Mutational analysis of a nanobody designed against RidA

The starting design is a 120-residue nanobody that sits against helices and adjoining loops of its target, the bacterial enamine deaminase RidA.

Target sequence: MERRSYAVADGTYAQAAEIREPRRLLFVSGQVPADAEGEVPAGFRDQCALAWRNVGAQLEAAGMAYEHLVKVTVYLARREDRELAREVRQQVLGRLAHPPALTVVVVEIYDGAWLLEIEAIAAA

Starting nanobody sequence: QVQLVESGGGLVQAGGSLRLSCAASGFTLDFRVVAWYRQAPGKQRELVAAISIRDTTNYADFVKGRFTISRGNAKNTVYLQMNSLSVEDTAVYYCATISSRGPDAEVFYWGQGTQVTVSS

The predicted pose of the binder on its target:
């Protein structure tokens, strides 16, 4: 599989991510900020970290890691959380050799307790 | 620049203990599957222990309960506590980030290694 990232910003996302001849595609359902017991942290930072950790858990189950991400979509409940969402994403992803394409939008989320949701696509 | 740096290696007598540390720069180890590998002279690099994103651990059979992998409270450090060391544990120990704890894991980053020497 060949990967290419175009117009990389901050080392955490690219303007476009290209994949040629992948052997596997993994579609990660929207991950919500709840743990295995259904508990949701009170604050956005902890919710954001938990949602990202849940993405990581799905990747690990498939024998993948954040390094395999090609597309990430972050759904925020509140515009005020956009900067903290970026900060947590940078802490989680770090500087990737091939950053994913990224969309971040503010939307109405299914459960009022959830301040965000993250869906993703990975390839290997 | 992503870097993994091991420390805590050295010379120890058989039956002794060492605590190895792995620190990352450029990202946090909290969001990675982390493993310790070792390589003795003339042998292939082999898995010693791994810890998942959810802190589930696994160990090579030769560990036999002597080693413990854990995450530090600083959130960016992983440890390998090594007890009851024997001469067969002499090797360079490497920290790594990997795709999964399974046998077919892809390694993304290697540390430079720290020497552990166990004397009889």
């Amino acid at each position: 599989m060949e990967r290419r990232s175009y117009a990389v910003a901050d080392g955490t996302y690219a303007q476009a991510a290209e994949i040629r001849e992948p052997r596997r595609l993994l579609f990660v359902s929207g991950q919500v900020p709840a743990d295995a017991e259904g508990e949701v942290p009170a604050g956005f930072r902890d919710q954001c970290a938990l949602a990202w950790r849940n993405v990581g858990a799905q990747l690990e189950a498939a024998g993948m890691a954040y390094e395999h991400l090609v597309k990430v979509t972050v759904y925020l409940a509140r515009r005020e959380d956009r900067e903290l969402a970026r900060e947590v994403r940078q802490q989680v992803l770090g500087r990737l050799a091939h950053p994913p394409a990224l969309t971040v939008v503010v939307v109405e989320i299914y459960d009022g307790a959830w301040l965000l949701e993250i869906e993703a696509i990975a390839a290997a | 620049q992503v870097q993994l740096v091991e420390s805590g290696g050295g010379l120890v007598q058989a039956g002794g203990s060492l605590r190895l540390s792995c620190a990352a720069s450029g990202f946090t180890l909290d969001f990675r599957v982390v493993a310790w590998y070792r390589q003795a002279p003339g042998k292939q690099r082999e898995l010693v222990a791994a810890i998942s994103i959810r802190d589930t651990t696994n160990y090579a059979d030769f560990v036999k309960g002597r080693f413990t992998i854990s995450r530090g409270n600083a959130k960016n450090t992983v440890y390998l506590q090594m007890n009851s060391l024997s001469v067969e544990d002499t090797a360079v120990y490497y920290c790594a980030t990997i795709s999964s704890r399974g046998p077919d894991a892809e390694v993304f980053y290697w540390g430079q290694g720290t020497q552990v020497t166990v004397s009889s």

All structures and binding outcomes here come from prediction, not measurement. Numbering is sequential along each chain rather than by an antibody scheme, and residues belong to the binder unless marked as the target's.

In CDR1, Phe31 rests against target Ala49, Arg53, Tyr66 and Val92, while Asp30 and Arg32 form salt bridges with target Arg53 and Glu67, respectively. CDR2 lies along the helix bearing target Arg53, Gly56 and Ala57. CDR3 reaches from target Glu60 across a short loop to target His68. Each step mutates the best design so far, termed the parent sequence.

Step 1. Assuming the binder acquires p.Arg32Phe/p.Ile53Trp, the complex is predicted to be far less stable. In the parent sequence, Arg32 pairs with target Glu67 and hydrogen-bonds to the backbone of target Val92 and Leu93, while Ile53 lies against target Arg53 and Gly56. The variant cannot be placed reliably. Phenylalanine cannot make those polar bonds and tryptophan may crowd the helix, but their effects are not separable.

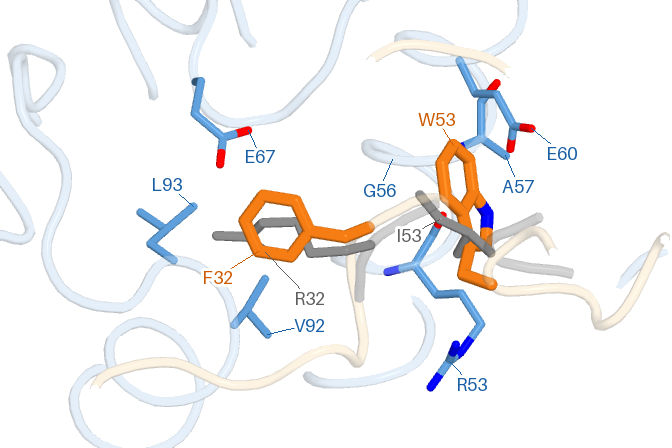
p.Arg32Phe/p.Ile53Trp overlaid on the parent pose, with old side chains gray, new ones orange and target residues, including Arg53, Gly56 and Glu67, blue. Only one of the repeated predictions is pictured each time, with dashes for its possible hydrogen bonds; the text follows the consensus of the predictions, so the two can differ.

Step 2. Against the parent sequence, the p.Phe31Asn variant loses heavily on predicted affinity. No dependable binding mode emerges. A small polar amide probably cannot replace the ring on the largely nonpolar patch around target Ala49, Tyr66 and Val92.

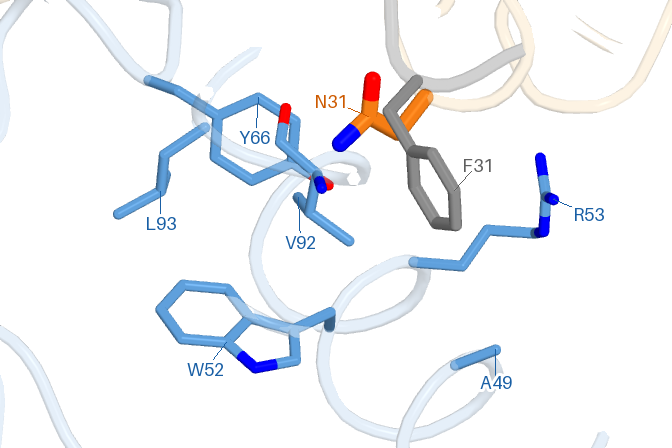
p.Phe31Asn overlaid on the parent pose, near target Ala49, Trp52, Tyr66 and Val92.

Step 3. What p.Phe108His does to predicted binding is reduce it. Phe108 contacts target Ala65, Glu67 and His68, whereas histidine retains only target Glu67. The salt bridge from Asp30 to target Arg53 also disappears. The smaller, more polar ring appears to cover this surface less well.

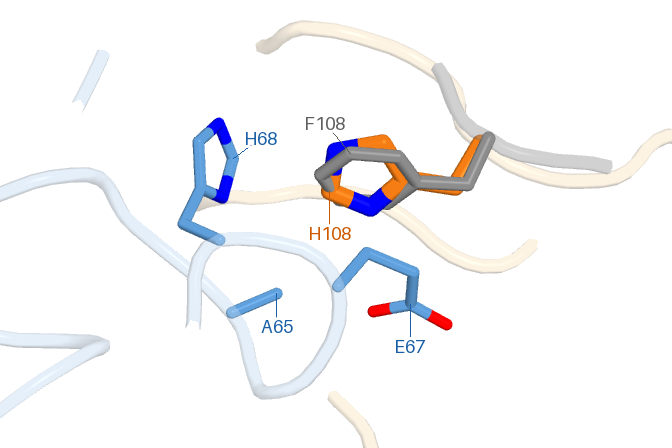
p.Phe108His beside target Ala65, Glu67 and His68.

Step 4. For the binder carrying p.Arg54Met, modelled association is on par with the parent sequence. Methionine keeps the contact with target Ala57 and adds one with target Arg53, without evident benefit. The positive charge seems dispensable, but the mutation is not retained.

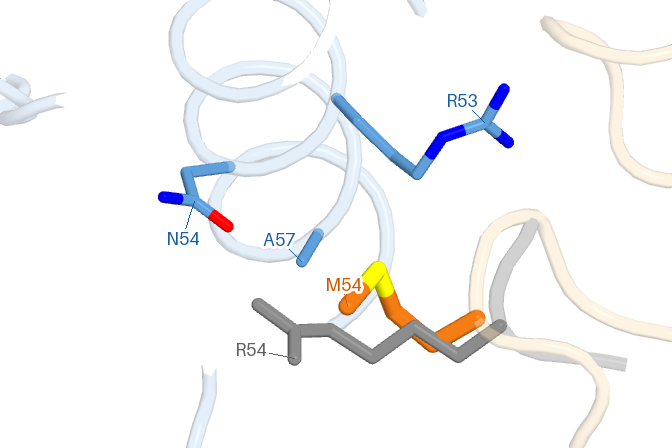
p.Arg54Met beside target Arg53, Asn54 and Ala57.

Step 5. Under p.Ser52Asp, the interface is expected to become neither stronger nor weaker. Serine only grazes target Glu60; aspartate lies against it, bringing two negative charges together. Added contact may offset the repulsion, and the parent sequence stands.

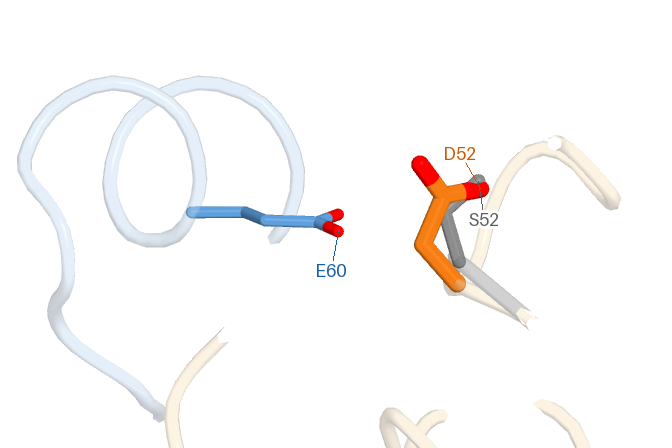
p.Ser52Asp beside target Glu60.

Step 6. If the binder acquires p.Ser99Val, the computed complex is less stable. Ser99 touches target Met64 and hydrogen-bonds to the backbone of target Gly63. Valine contacts both but lacks the hydroxyl for that bond. Hydrogen bonds from Thr28 to target Gln91 and from Glu106 to target His68 are also lost, suggesting that the branched side chain shifts the binder.

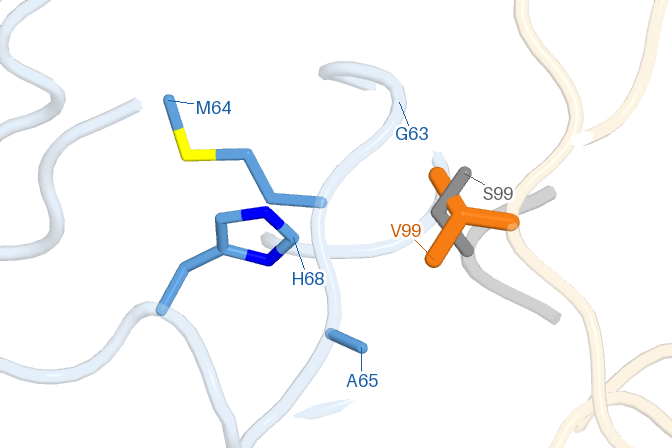
p.Ser99Val near target Gly63, Met64, Ala65 and His68.

Step 7. The p.Arg101Met variant ties with the parent sequence on predicted affinity and is not kept. The salt bridge to target Glu60 gives way to a glancing contact, and Ser99 loses its packing against target Met64. That ion pair apparently contributes little, as is common when charges must shed water to meet.

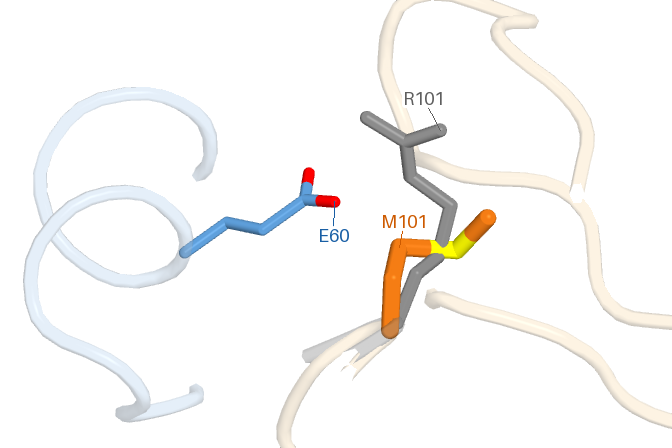
p.Arg101Met beside target Glu60.

Step 8. The effect of p.Gly26His/p.Phe31Leu on predicted binding is to reduce it sharply. Gly26 originally just brushes target Gly94 and Arg95, while Phe31 is closely packed. The variant yields no trustworthy pose. Losing the aromatic ring is a plausible cause, consistent with step 2, although replacing a flexible glycine may also distort CDR1.

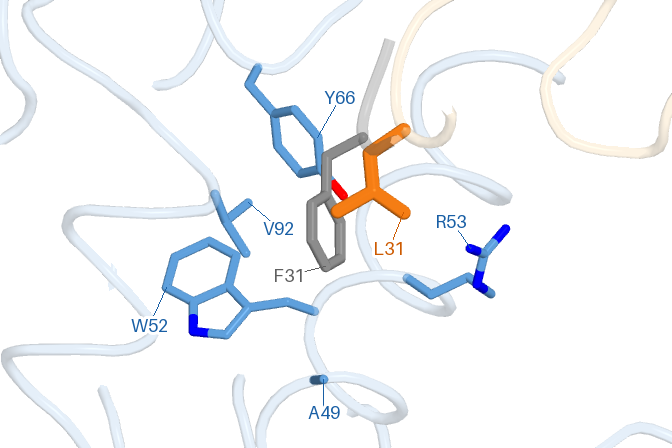
p.Phe31Leu among target Ala49, Trp52, Arg53, Tyr66 and Val92.

Step 9. For the binder carrying p.Asp30Arg, computed association is disfavored relative to the parent sequence. Asp30 holds target Arg53 through a salt bridge and a backbone hydrogen bond. Arginine loses both and sets a positive charge beside that residue, probably causing repulsion.

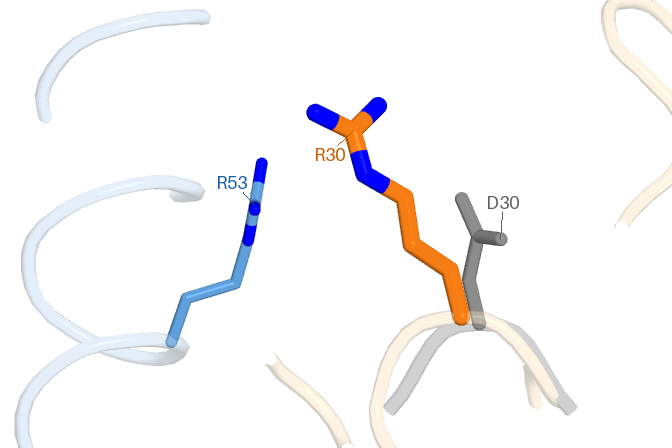
p.Asp30Arg beside target Arg53.

Step 10. Under p.Asp30Tyr, the interface is predicted to become stronger. Tyrosine gives up the salt bridge with target Arg53 but keeps the backbone hydrogen bond and lies against that residue. Aromatic rings pair well with arginine, which may outweigh the lost charge. Phe31 also gains contact with target Gln91, while Thr28 loses a hydrogen bond to that residue's backbone. This variant becomes the parent sequence.

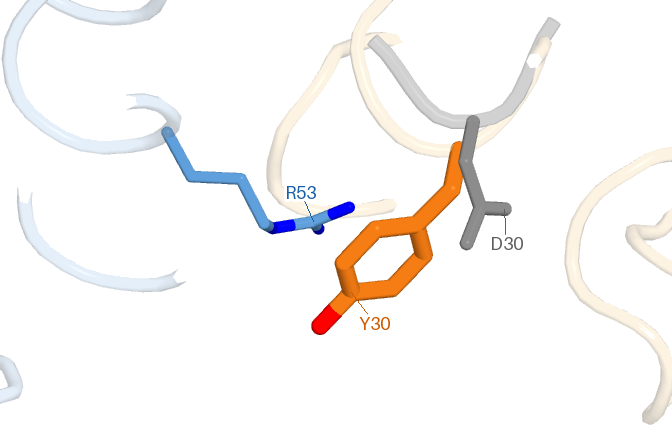
p.Asp30Tyr beside target Arg53.

Step 11. Against the parent sequence, the p.Phe108Met variant wins on predicted affinity by a wide margin and is carried forward. Methionine contacts target Ala65, Glu67 and His68 just as phenylalanine does, so local contacts do not explain the gain. Elsewhere, Phe31 adds a backbone hydrogen bond to target Tyr66, Asp55 a salt bridge with target Arg53, and Ser99 packing against target Gly63. A flexible nonpolar side chain may let all three loops settle more closely.

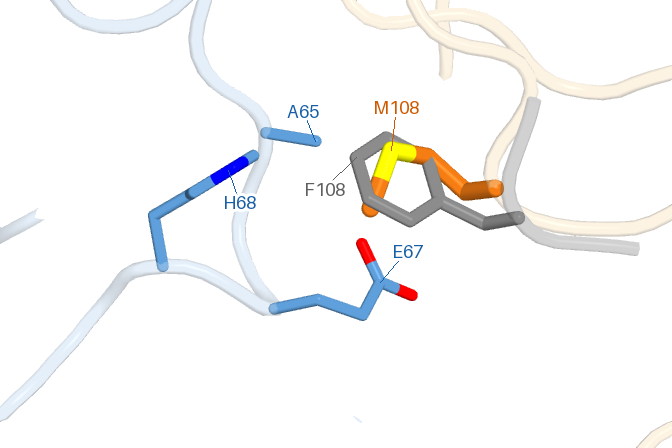
p.Phe108Met beside target Ala65, Glu67 and His68.

Step 12. Assuming the binder acquires p.Thr28Asp/p.Ser100Asn, the complex is expected to be more stable. Asp28 keeps a backbone-to-backbone hydrogen bond with target Gln91 but loses threonine's packing there. Asn100 settles against target Gly63, which serine only skims. These modest changes do not show which mutation matters, and both are retained.

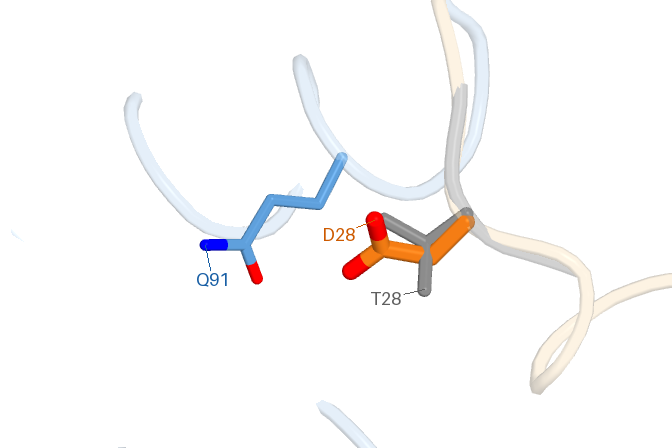
p.Thr28Asp beside target Gln91.

Step 13. What p.Ser99Phe/p.Arg101Ser does to modelled binding is reduce it. Phe99 extends beyond target Gly63 and Met64 to target Ala65 and His68, both of which Met108 ceases to contact. Glu106 loses its hydrogen bond to target His68, and Ser101 makes no lasting contact. Since losing the Arg101 salt bridge is tolerated in step 7, displacement of neighbors by the bulky ring is the likelier cause.

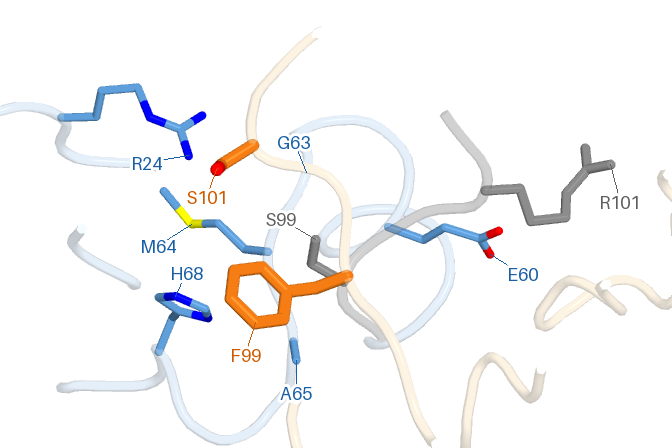
p.Ser99Phe/p.Arg101Ser with target Glu60, Gly63, Met64, Ala65 and His68.

Step 14. For the binder carrying p.Ile98Thr/p.Arg101Thr, predicted association is favored over the parent sequence, and both mutations are kept. Ile98 has no persistent target contact, and Thr98 only brushes target Ala65. Thr101 trades the salt bridge with target Glu60 for a marginal touch, and Asn100 loosens from target Gly63. The contacts do not account for the improvement.

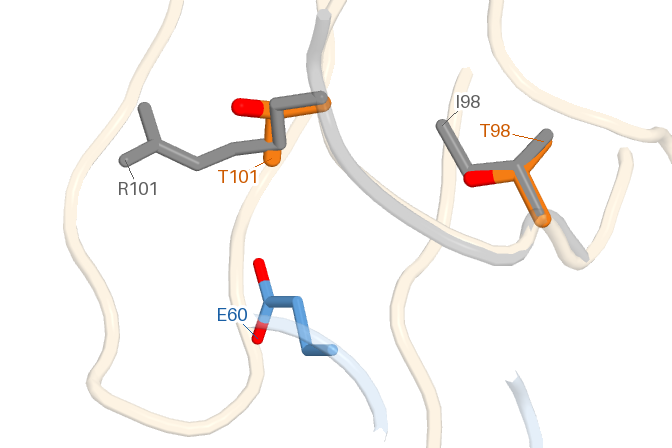
p.Ile98Thr/p.Arg101Thr with target Glu60.

Step 15. Under p.Arg32Trp/p.Asn100Leu, the modelled interface becomes weaker. Trp32 still meets target Tyr66 and hydrogen-bonds to the backbone of target Val92, but loses the bonds to target Glu67 and Leu93. Leu100, like asparagine, scarcely reaches the target. Tyr109 gains a hydrogen bond to target Glu67, which probably cannot make up for the missing arginine.

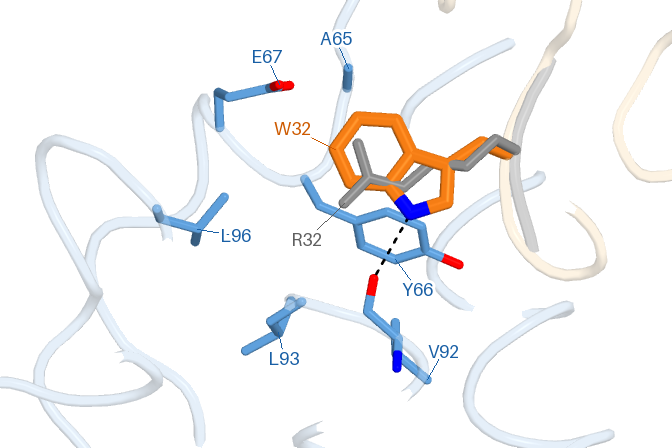
p.Arg32Trp among target Tyr66, Glu67, Val92 and Leu93.

Step 16. If the binder acquires p.Arg32Tyr/p.Ser99Ala, the complex is predicted to be less stable. Tyr32 keeps the contacts with target Tyr66 and Val92 and newly engages target Arg95, as do Val2, Phe27 and Thr97. Ala99 preserves serine's packing on target Gly63 and Met64. Loss of arginine's bonds to target Glu67 and Leu93 plausibly outweighs the added contacts, although the alanine may contribute.

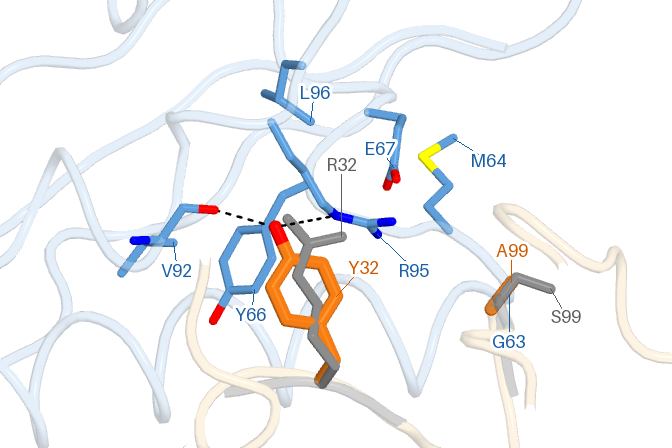
p.Arg32Tyr/p.Ser99Ala with target Gly63, Met64, Tyr66, Glu67 and Arg95.

The best design overall is that of step 14, carrying p.Thr28Asp/p.Asp30Tyr/p.Ile98Thr/p.Ser100Asn/p.Arg101Thr/p.Phe108Met. It is predicted to bind far better than the starting design, and its interface is modelled with confidence.

Final nanobody sequence: QVQLVESGGGLVQAGGSLRLSCAASGFDLYFRVVAWYRQAPGKQRELVAAISIRDTTNYADFVKGRFTISRGNAKNTVYLQMNSLSVEDTAVYYCATTSNTGPDAEVMYWGQGTQVTVSS

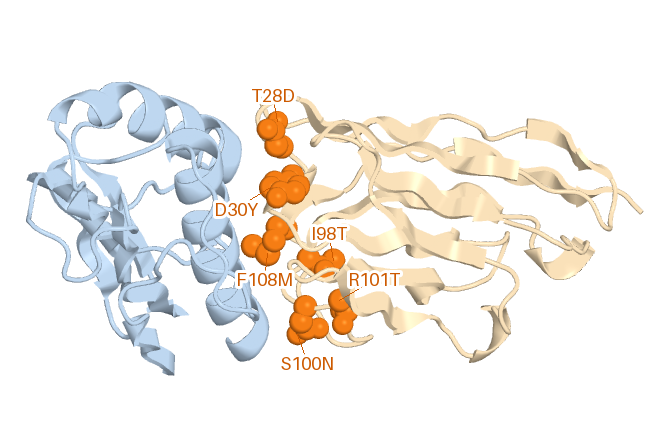
The final complex, with the target pale blue, the binder pale orange and side chains that differ from the start as orange spheres.

The predictions favor a binder anchored through CDR1: tyrosine at position 30 against target Arg53, phenylalanine at 31 on the patch around target Trp52, Tyr66 and Val92, and arginine at 32 linking target Glu67 to the backbone of target Val92 and Leu93. Ile53 and Asp55 add support around target Arg53, though neither is tested alone. In CDR3, they favor flexible, nonpolar methionine at 108 over target Ala65, Glu67 and His68, with a small serine at 99 and Glu106 bonded to target His68. Positions 52 and 54 tolerate the mutations tried, and a salt bridge from 101 to target Glu60 appears unnecessary.

The predictions disfavor positive charge at 30, a small polar residue at 31, valine at 99 and histidine at 108. Paired mutations also caution, less directly, against leucine at 31 and aromatic residues at 32, 53 and 99. Extra contacts appear to help little when they cost the interactions of Arg32 or Met108.